Shaping a minibinder against a DUF222 protein

The starting design is a 92-residue, three-helix minibinder lying against a mostly helical surface of a DUF222 domain-containing protein from an Actinomycetes bacterium. All structures and outcomes here come from computation, with no affinity ever measured.

Target sequence: MRFASSRSSRSRLVDLVAALDEDDAPAAATWRLVSEAAAKLGLPRPSYPHVRRLVIAERHRRRLRRARNEILEEAASTLAAGRVPGFDYTLGRLLDAEAALAAEEAGVSETQGALRG

Starting binder: MSAIERAYARFEEIIDSFPTRRQRRAVRKLVDQFLSIIRELFDSLRDLLDEAEDGEELQRLIRRAIRRAGRRLRALGRAAARVLRAIRRRRR

Predicted starting complex, target first:
Amino acid sequence: MRFASSRSSRSRLVDLVAALDEDDAPAAATWRLVSEAAAKLGLPRPSYPHVRRLVIAERHRRRLRRARNEILEEAASTLAAGRVPGFDYTLGRLLDAEAALAAEEAGVSETQGALRG
Amino acid sequence: MSAIERAYARFEEIIDSFPTRRQRRAVRKLVDQFLSIIRELFDSLRDLLDEAEDGEELQRLIRRAIRRAGRRLRALGRAAARVLRAIRRRRR
């Protein structure tokens, strides 16, 4: 009997999703890969709805990390060229990332409630 | 090596490229302030997105955090311009 907490299994599931999910794949494909990996690790088989939630969360985290990394790289490149980073550009990149997230959430909302025809 | 680790390494190289200790300290202070602003912003965004609730209020909070960071970054840019101009004038 395992006393290992559900948090421990959930944490490992989050890690599996992070490792196996690809941005352009359907969440069901990730669910199948994660289920296979979980079986090999002796973890409970995860439900599709649970994995789907983790996939969405992981893709949001990935977008934020990419935005942050692009901002850092642009700032370093500008400073290396002996220029002051514009910071208007940096702000624009941050606002673009927020707008993309908001549009994705609105798109999901619109799809779920979209007009039939 | 991750993209963020590569960026940090580039900042260290840039700092080290300045010939005097005084110049390196001034540039490092600017870089540290920039990184602090970015870290604080993205930590705040992560925390807001980890909350269970979505909606217009959450998006307002996200935009407010980004705009606050923008004000801090603009102030930092003015300070950076002064530092870099002073370094260039010393050509000696």

The binder's first helix follows the target from Arg68 to Ala80. Its second brings Phe34 and Phe42 against hydrophobic target residues, including Leu64, Ile71 and Phe87, and its third runs past target Leu94 and Glu98. Each trial mutates the binder and is compared with the best design so far, the incumbent.

Q: With Ile4Ala, Phe11Leu, Ile38His and Leu41Pro, is the binder predicted to hold the target more or less avidly?

A: Much less avidly. The variant cannot be placed reliably. The first two mutations shrink side chains that met target Arg68, Leu72, Ala75 and Ala76. Proline replaces a contact with target Leu94 and may disrupt the second helix, but no single cause is isolated.

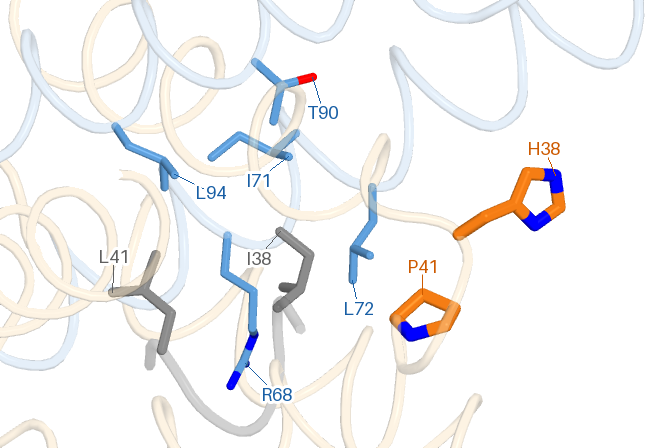
Ile38His and Leu41Pro, overlaid on the earlier pose near target Ile71 and Leu94, with old side chains gray, new ones orange and target residues blue. Here and below, any dashes link polar atoms that lie close in one sampled model; the text follows the consensus of the predictions, so the two can differ.

Q: Do Phe42Ile and Asp54Asn sacrifice predicted binding strength?

A: Yes, heavily, and no dependable pose emerges. Asn54 removes a loop charge that sat near the like-charged target Glu105. Phe42, however, spanned target Leu64, Arg68, Ile71 and Leu94, and a shorter, branched isoleucine probably cannot fill that space.

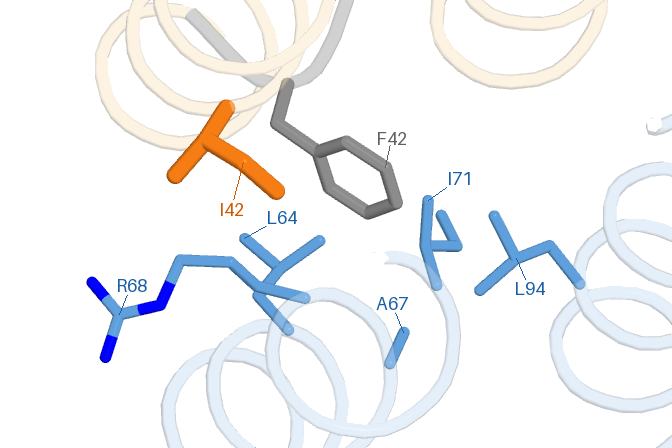
Phe42Ile among target Leu64, Arg68, Ile71 and Leu94.

Q: Do Arg10His and Ile14Val improve predicted affinity?

A: No, it is about steady, so the incumbent stays. In the first helix, histidine trades arginine's salt bridge with target Glu73 for a hydrogen bond and drops the hydrogen bond to target Ser77. Valine loses target Ala76 but keeps Leu79 and Ala80, so modest trimming seems tolerable there.

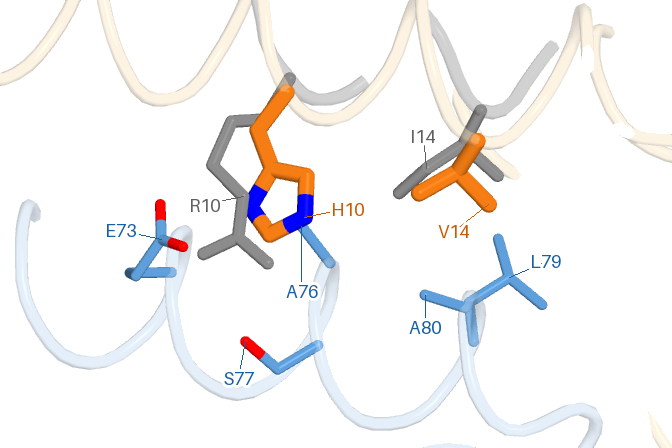
Arg10His and Ile14Val beside target Glu73, Ser77 and Leu79.

Q: What do Arg39Gln and Ile62Tyr do to modelled binding?

A: They enhance it, and both enter the incumbent. Position 39 has no lasting target contact with either residue. In the third helix, Tyr62 keeps isoleucine's contact with target Glu98 and also reaches target His60, forming a hydrogen bond. That longer, polar-tipped side chain is the likelier contributor, though it is not tested alone.

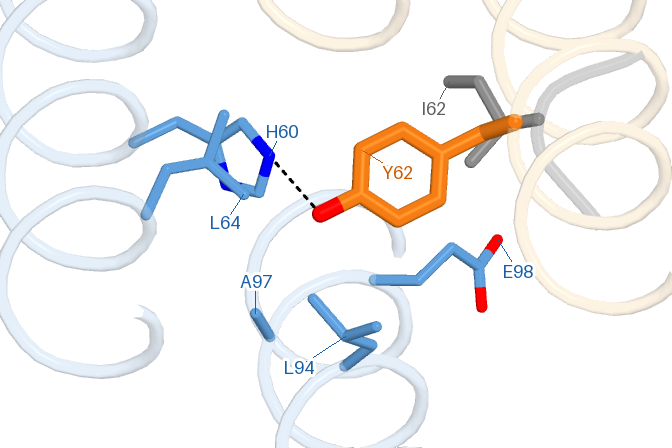
Ile62Tyr with target His60 and Glu98.

Q: Are Ile38Leu, Phe42Met, Ala80Val and Leu84Phe harmful or helpful?

A: Very harmful, the prediction suggests, leaving the pose uncertain. Flexible methionine replaces the ring that lay against target Leu64, Ala67 and Ile71. Binder positions 80 and 84 also grow where they already touched target Val84, so lost packing and crowding are both plausible.

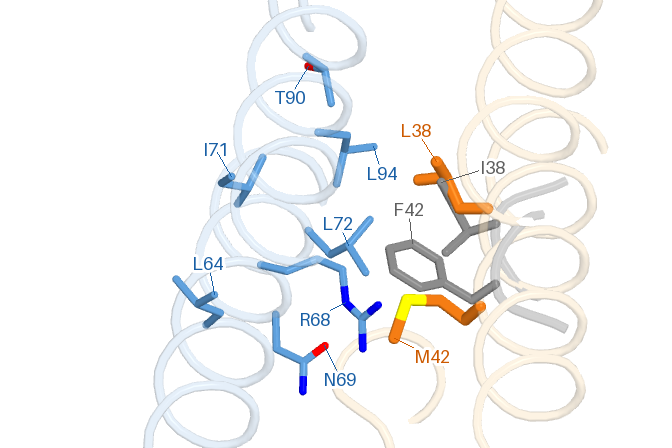
Phe42Met and Ile38Leu near target Leu64, Ile71 and Leu72.

Q: With Arg10His and Tyr62Met, is the binder expected to bind more or less avidly?

A: Far less avidly. His10 retains only target Ala76, losing Ser77. Met62 still touches target Glu98 but lacks tyrosine's hydroxyl and loses target His60. Since His10 was tolerated earlier, in a different background, suspicion leans toward the loss of tyrosine.

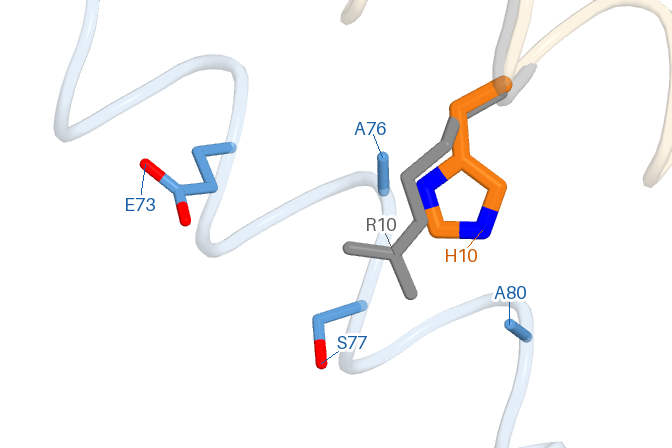
Arg10His near target Ala76 and Ser77.

Q: Do Leu49Phe, Leu58Met, Ile66Val and Leu84Val cost predicted binding strength?

A: Yes, a great deal, and the complex is no longer modelled convincingly. Position 49 grows beside target His60 and Arg61, while 66 and 84 shrink where they met target Leu94 and Leu79, respectively. Staying hydrophobic is apparently not enough, and shape may matter too.

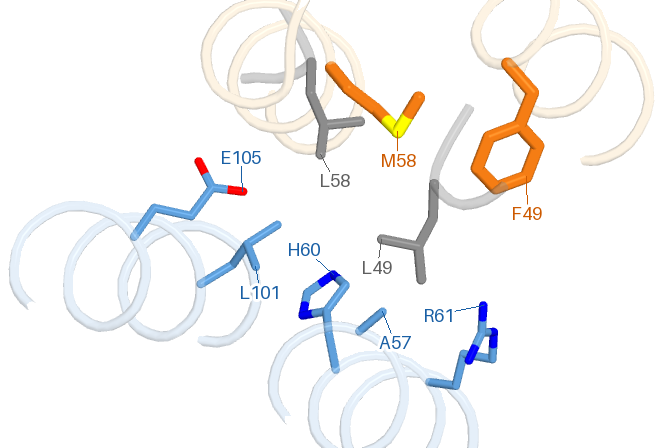
Leu49Phe and Leu58Met, overlaid on the earlier pose near target His60, Arg61 and Leu101.

Q: Does predicted affinity improve with Phe11Tyr and Gly55Leu?

A: No, it drops sharply. Leu55 gains contact with target Glu105, but Tyr11 loses phenylalanine's hold on target Ala75, Ala76 and Leu79. The pose shifts, and binder Ala3, Ala7 and Leu41 lose contacts too. A hydroxyl may suit that nonpolar patch poorly.

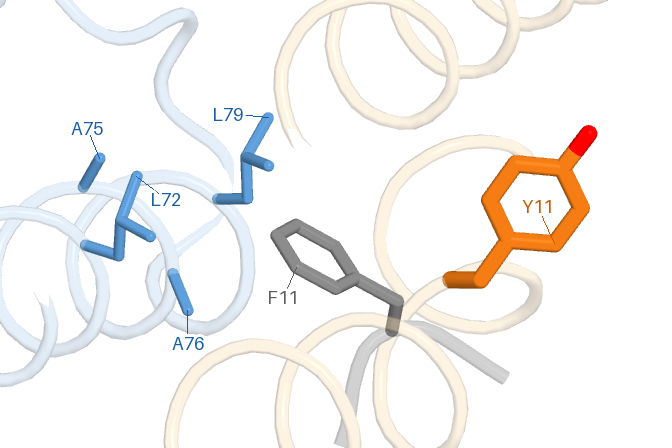
Phe11Tyr beside target Ala75, Ala76 and Leu79.

Q: What do Ile14Tyr, Val27Leu, Leu49Arg and Gly77Arg do to predicted binding?

A: They impair it severely. Arg49 forms a salt bridge with target Glu105 but gives up Arg61, Tyr14 loses target Ala76, and Leu27 loses a faint contact with target Leu79. Arg77 leans against target Phe87, possibly crowding a spot where glycine left room. A new salt bridge does not guarantee a better design.

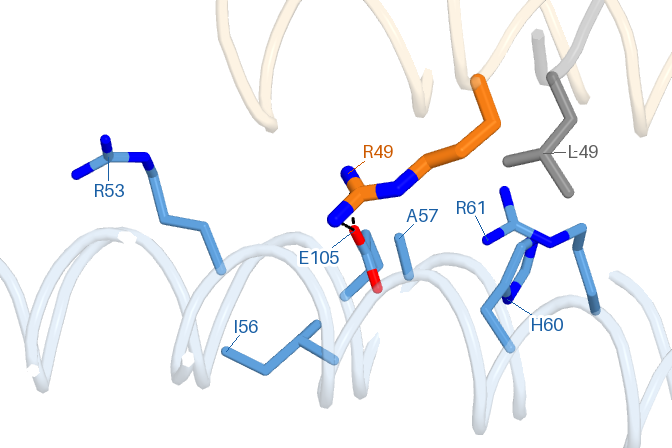
Leu49Arg with target His60, Arg61 and Glu105.

Q: Are Phe42Glu, Tyr62Asn, Leu73Val and Gly77Met helpful or harmful?

A: Decidedly harmful in the model, which finds no trustworthy placement. Glu42 puts a charge where a ring met target Leu64, Ile71 and Leu94, and Asn62 is probably too short for target His60. Both remaining mutations alter side chains near target Phe87, so blame cannot be divided.

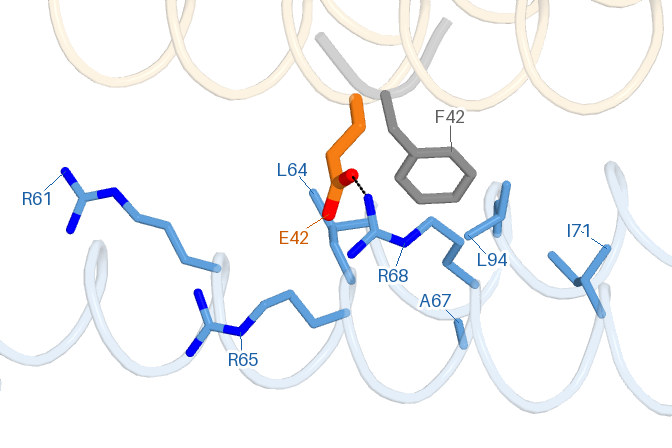
Phe42Glu among target Leu64, Ile71 and Leu94.

Q: Do Ala7Leu and Ile66Met make for more or less avid predicted binding?

A: Much less avid, with the binder's position unresolved. Ala7 already touched target Leu72, so leucine may be too bulky there. Methionine also changes the shape presented to target Leu94, and either mutation could be responsible.

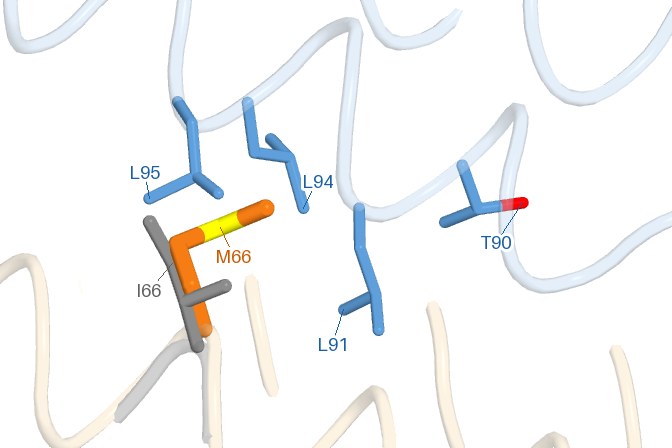
Ile66Met, overlaid on the earlier pose near target Leu91, Leu94 and Leu95.

Q: Is computed binding strength sacrificed by Phe11Leu and Ala80Glu?

A: Yes, substantially. Leu11 keeps target Ala76 but loses Ala75 and Leu79, suggesting that the patch needs phenylalanine's breadth. Glu80 still touches target Val84, but offers a charge to a nonpolar neighbor.

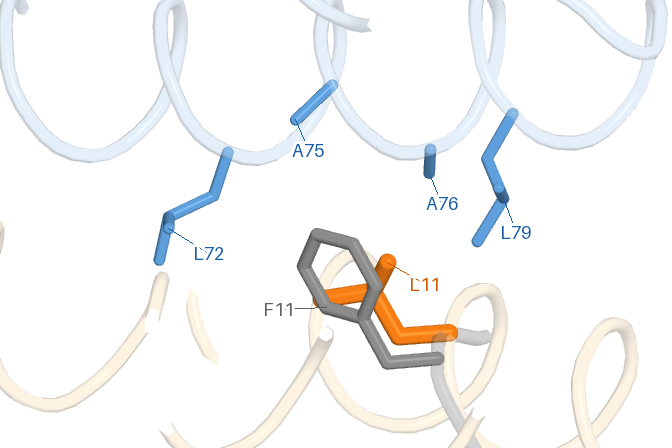
Phe11Leu near target Ala75, Ala76 and Leu79.

Q: Do Arg10Lys and Leu41Met raise predicted affinity?

A: No, it falls steeply. Lysine keeps the positive charge but loses the hydrogen bond to target Ser77, while Met41 still meets target Leu94. These small contact changes do not readily explain so large a drop.

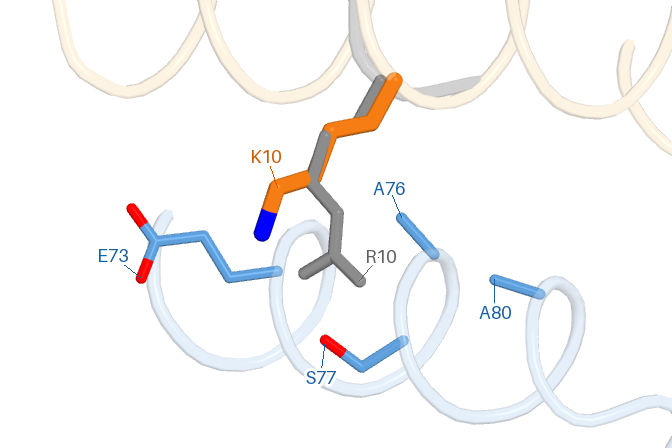
Arg10Lys near target Ala76 and Ser77.

Q: What happens to modelled binding with Arg10Tyr, Leu41Met, Phe42Tyr and Gly77Ser?

A: It is badly impaired, and no credible pose remains. Tyr42 keeps a ring but brings a hydroxyl toward a largely hydrophobic site around target Ile71 and Leu94. Tyr10 also replaces the partner of target Ser77, so the hydroxyl at 42 is only one suspect.

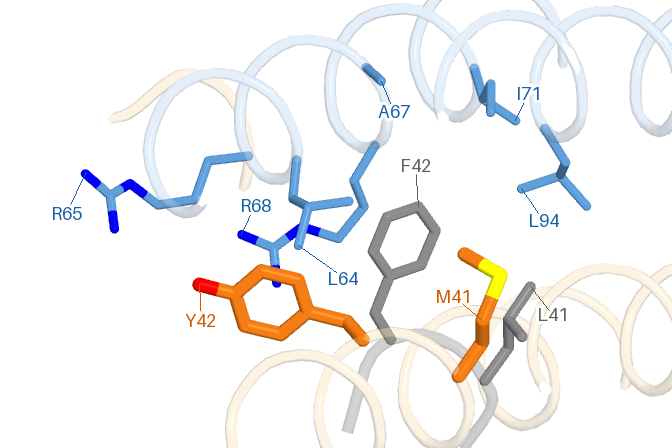
Phe42Tyr and Leu41Met near target Leu64, Ile71 and Leu94.

Q: Are Arg10Ile and Ala80Lys harmful or helpful?

A: Strongly harmful, by prediction, and the docking is uncertain. Isoleucine's side chain cannot hydrogen-bond to target Ser77, and lysine puts a long, charged group beside target Val84. Either could contribute.

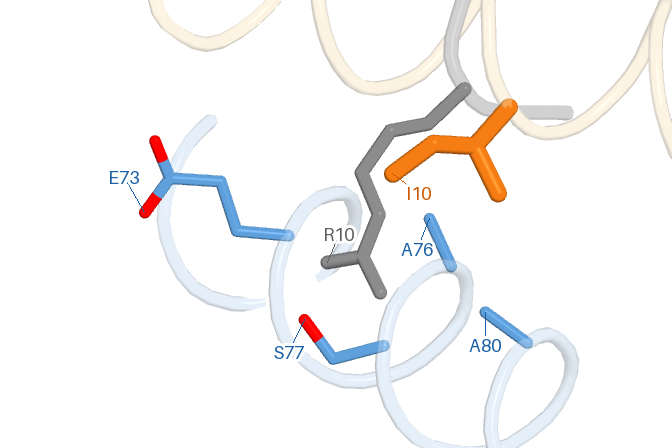
Arg10Ile beside target Ala76 and Ser77.

Q: With Ile14Val, Phe18Tyr, Arg46Phe and Leu58Arg, is predicted binding more or less avid?

A: More avid, and all four join the incumbent. Arg46 had no lasting target contact, whereas Phe46 rests against target Arg61, Leu64 and Arg65 from the second helix. Leu58 only grazed the target, but Arg58 forms salt bridges with its Glu98 and Glu105, while binder Arg63 loses its bridge to Glu98. Val14 again gives up target Ala76, and Tyr18, in a loop, just brushes target Leu79. The added packing and charge pairing probably explain the gain, though neither is isolated.

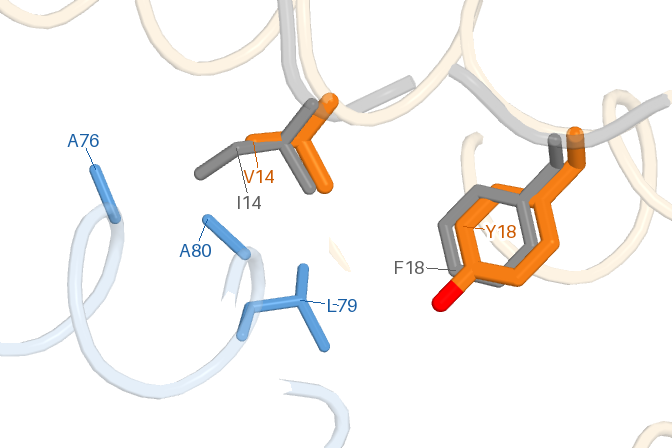
Ile14Val and Phe18Tyr near target Ala76, Leu79 and Ala80.

Q: Do Gly70Phe and Leu84Glu sacrifice predicted binding strength?

A: Yes, so the incumbent stays. In the third helix, Phe70 reaches target Asp88 and Leu91, and position 84 moves from target Arg83 to nonpolar Val84, an unpromising partner for glutamate. Binder Arg58 yields its salt bridge with target Glu98 to binder Arg63, and Arg63 and Ile66 lose target Leu95. The new ring may be displacing its neighbors.

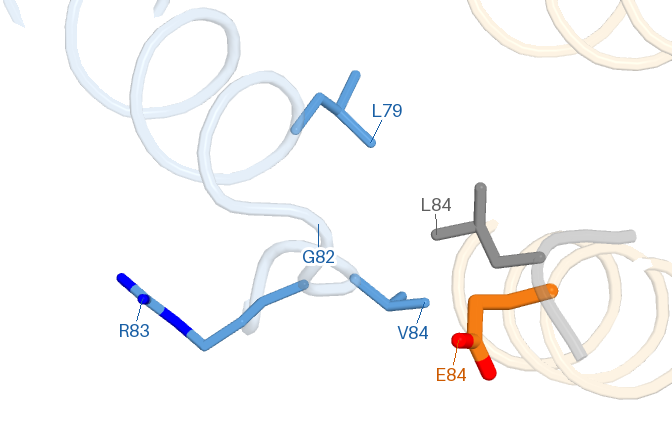
Leu84Glu near target Arg83 and Val84.

The best design carries Ile14Val, Phe18Tyr, Arg39Gln, Arg46Phe, Leu58Arg and Ile62Tyr. It is predicted to bind far better than the start, with a confidently modelled interface.

Final binder: MSAIERAYARFEEVIDSYPTRRQRRAVRKLVDQFLSIIQELFDSLFDLLDEAEDGEERQRLYRRAIRRAGRRLRALGRAAARVLRAIRRRRR

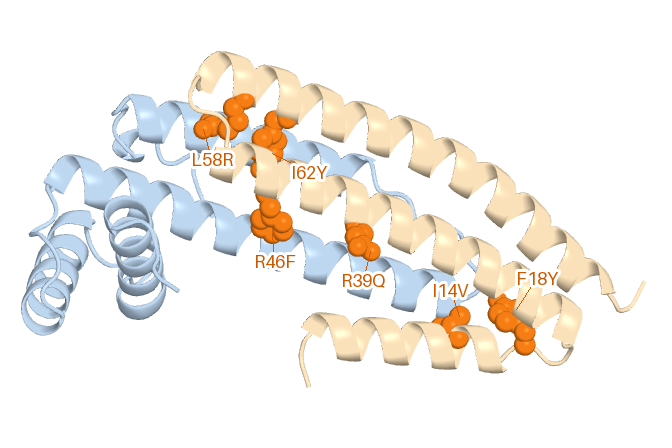
The final complex, with the target pale blue, the binder pale orange and side chains that differ from the start as orange spheres.

For this target, the predictions favor a broad hydrophobic face with polar partners around it, although mutations always came in groups and individual preferences remain inferences. Binder Phe42 covers target Leu64, Ile71 and Leu94, and Phe11 covers target Ala75 and Ala76. Every variant replacing either fared much worse. Phe34 and Leu73 meet target Phe87, Ile66 meets target Leu91, Leu94 and Leu95, and Phe46 extends the face toward target Arg61 and Arg65.

Around that face, the predictions favor Tyr62 for hydrogen bonding to target His60, Arg58 for target Glu98 and Glu105, and Arg10 for target Ser77, although histidine was tolerated there once. Binder position 14 accepts isoleucine or valine. They argue against proline within the second helix, extra bulk at binder positions 7, 70, 77 and 80, and hydroxyls or charges aimed at the target's nonpolar patches.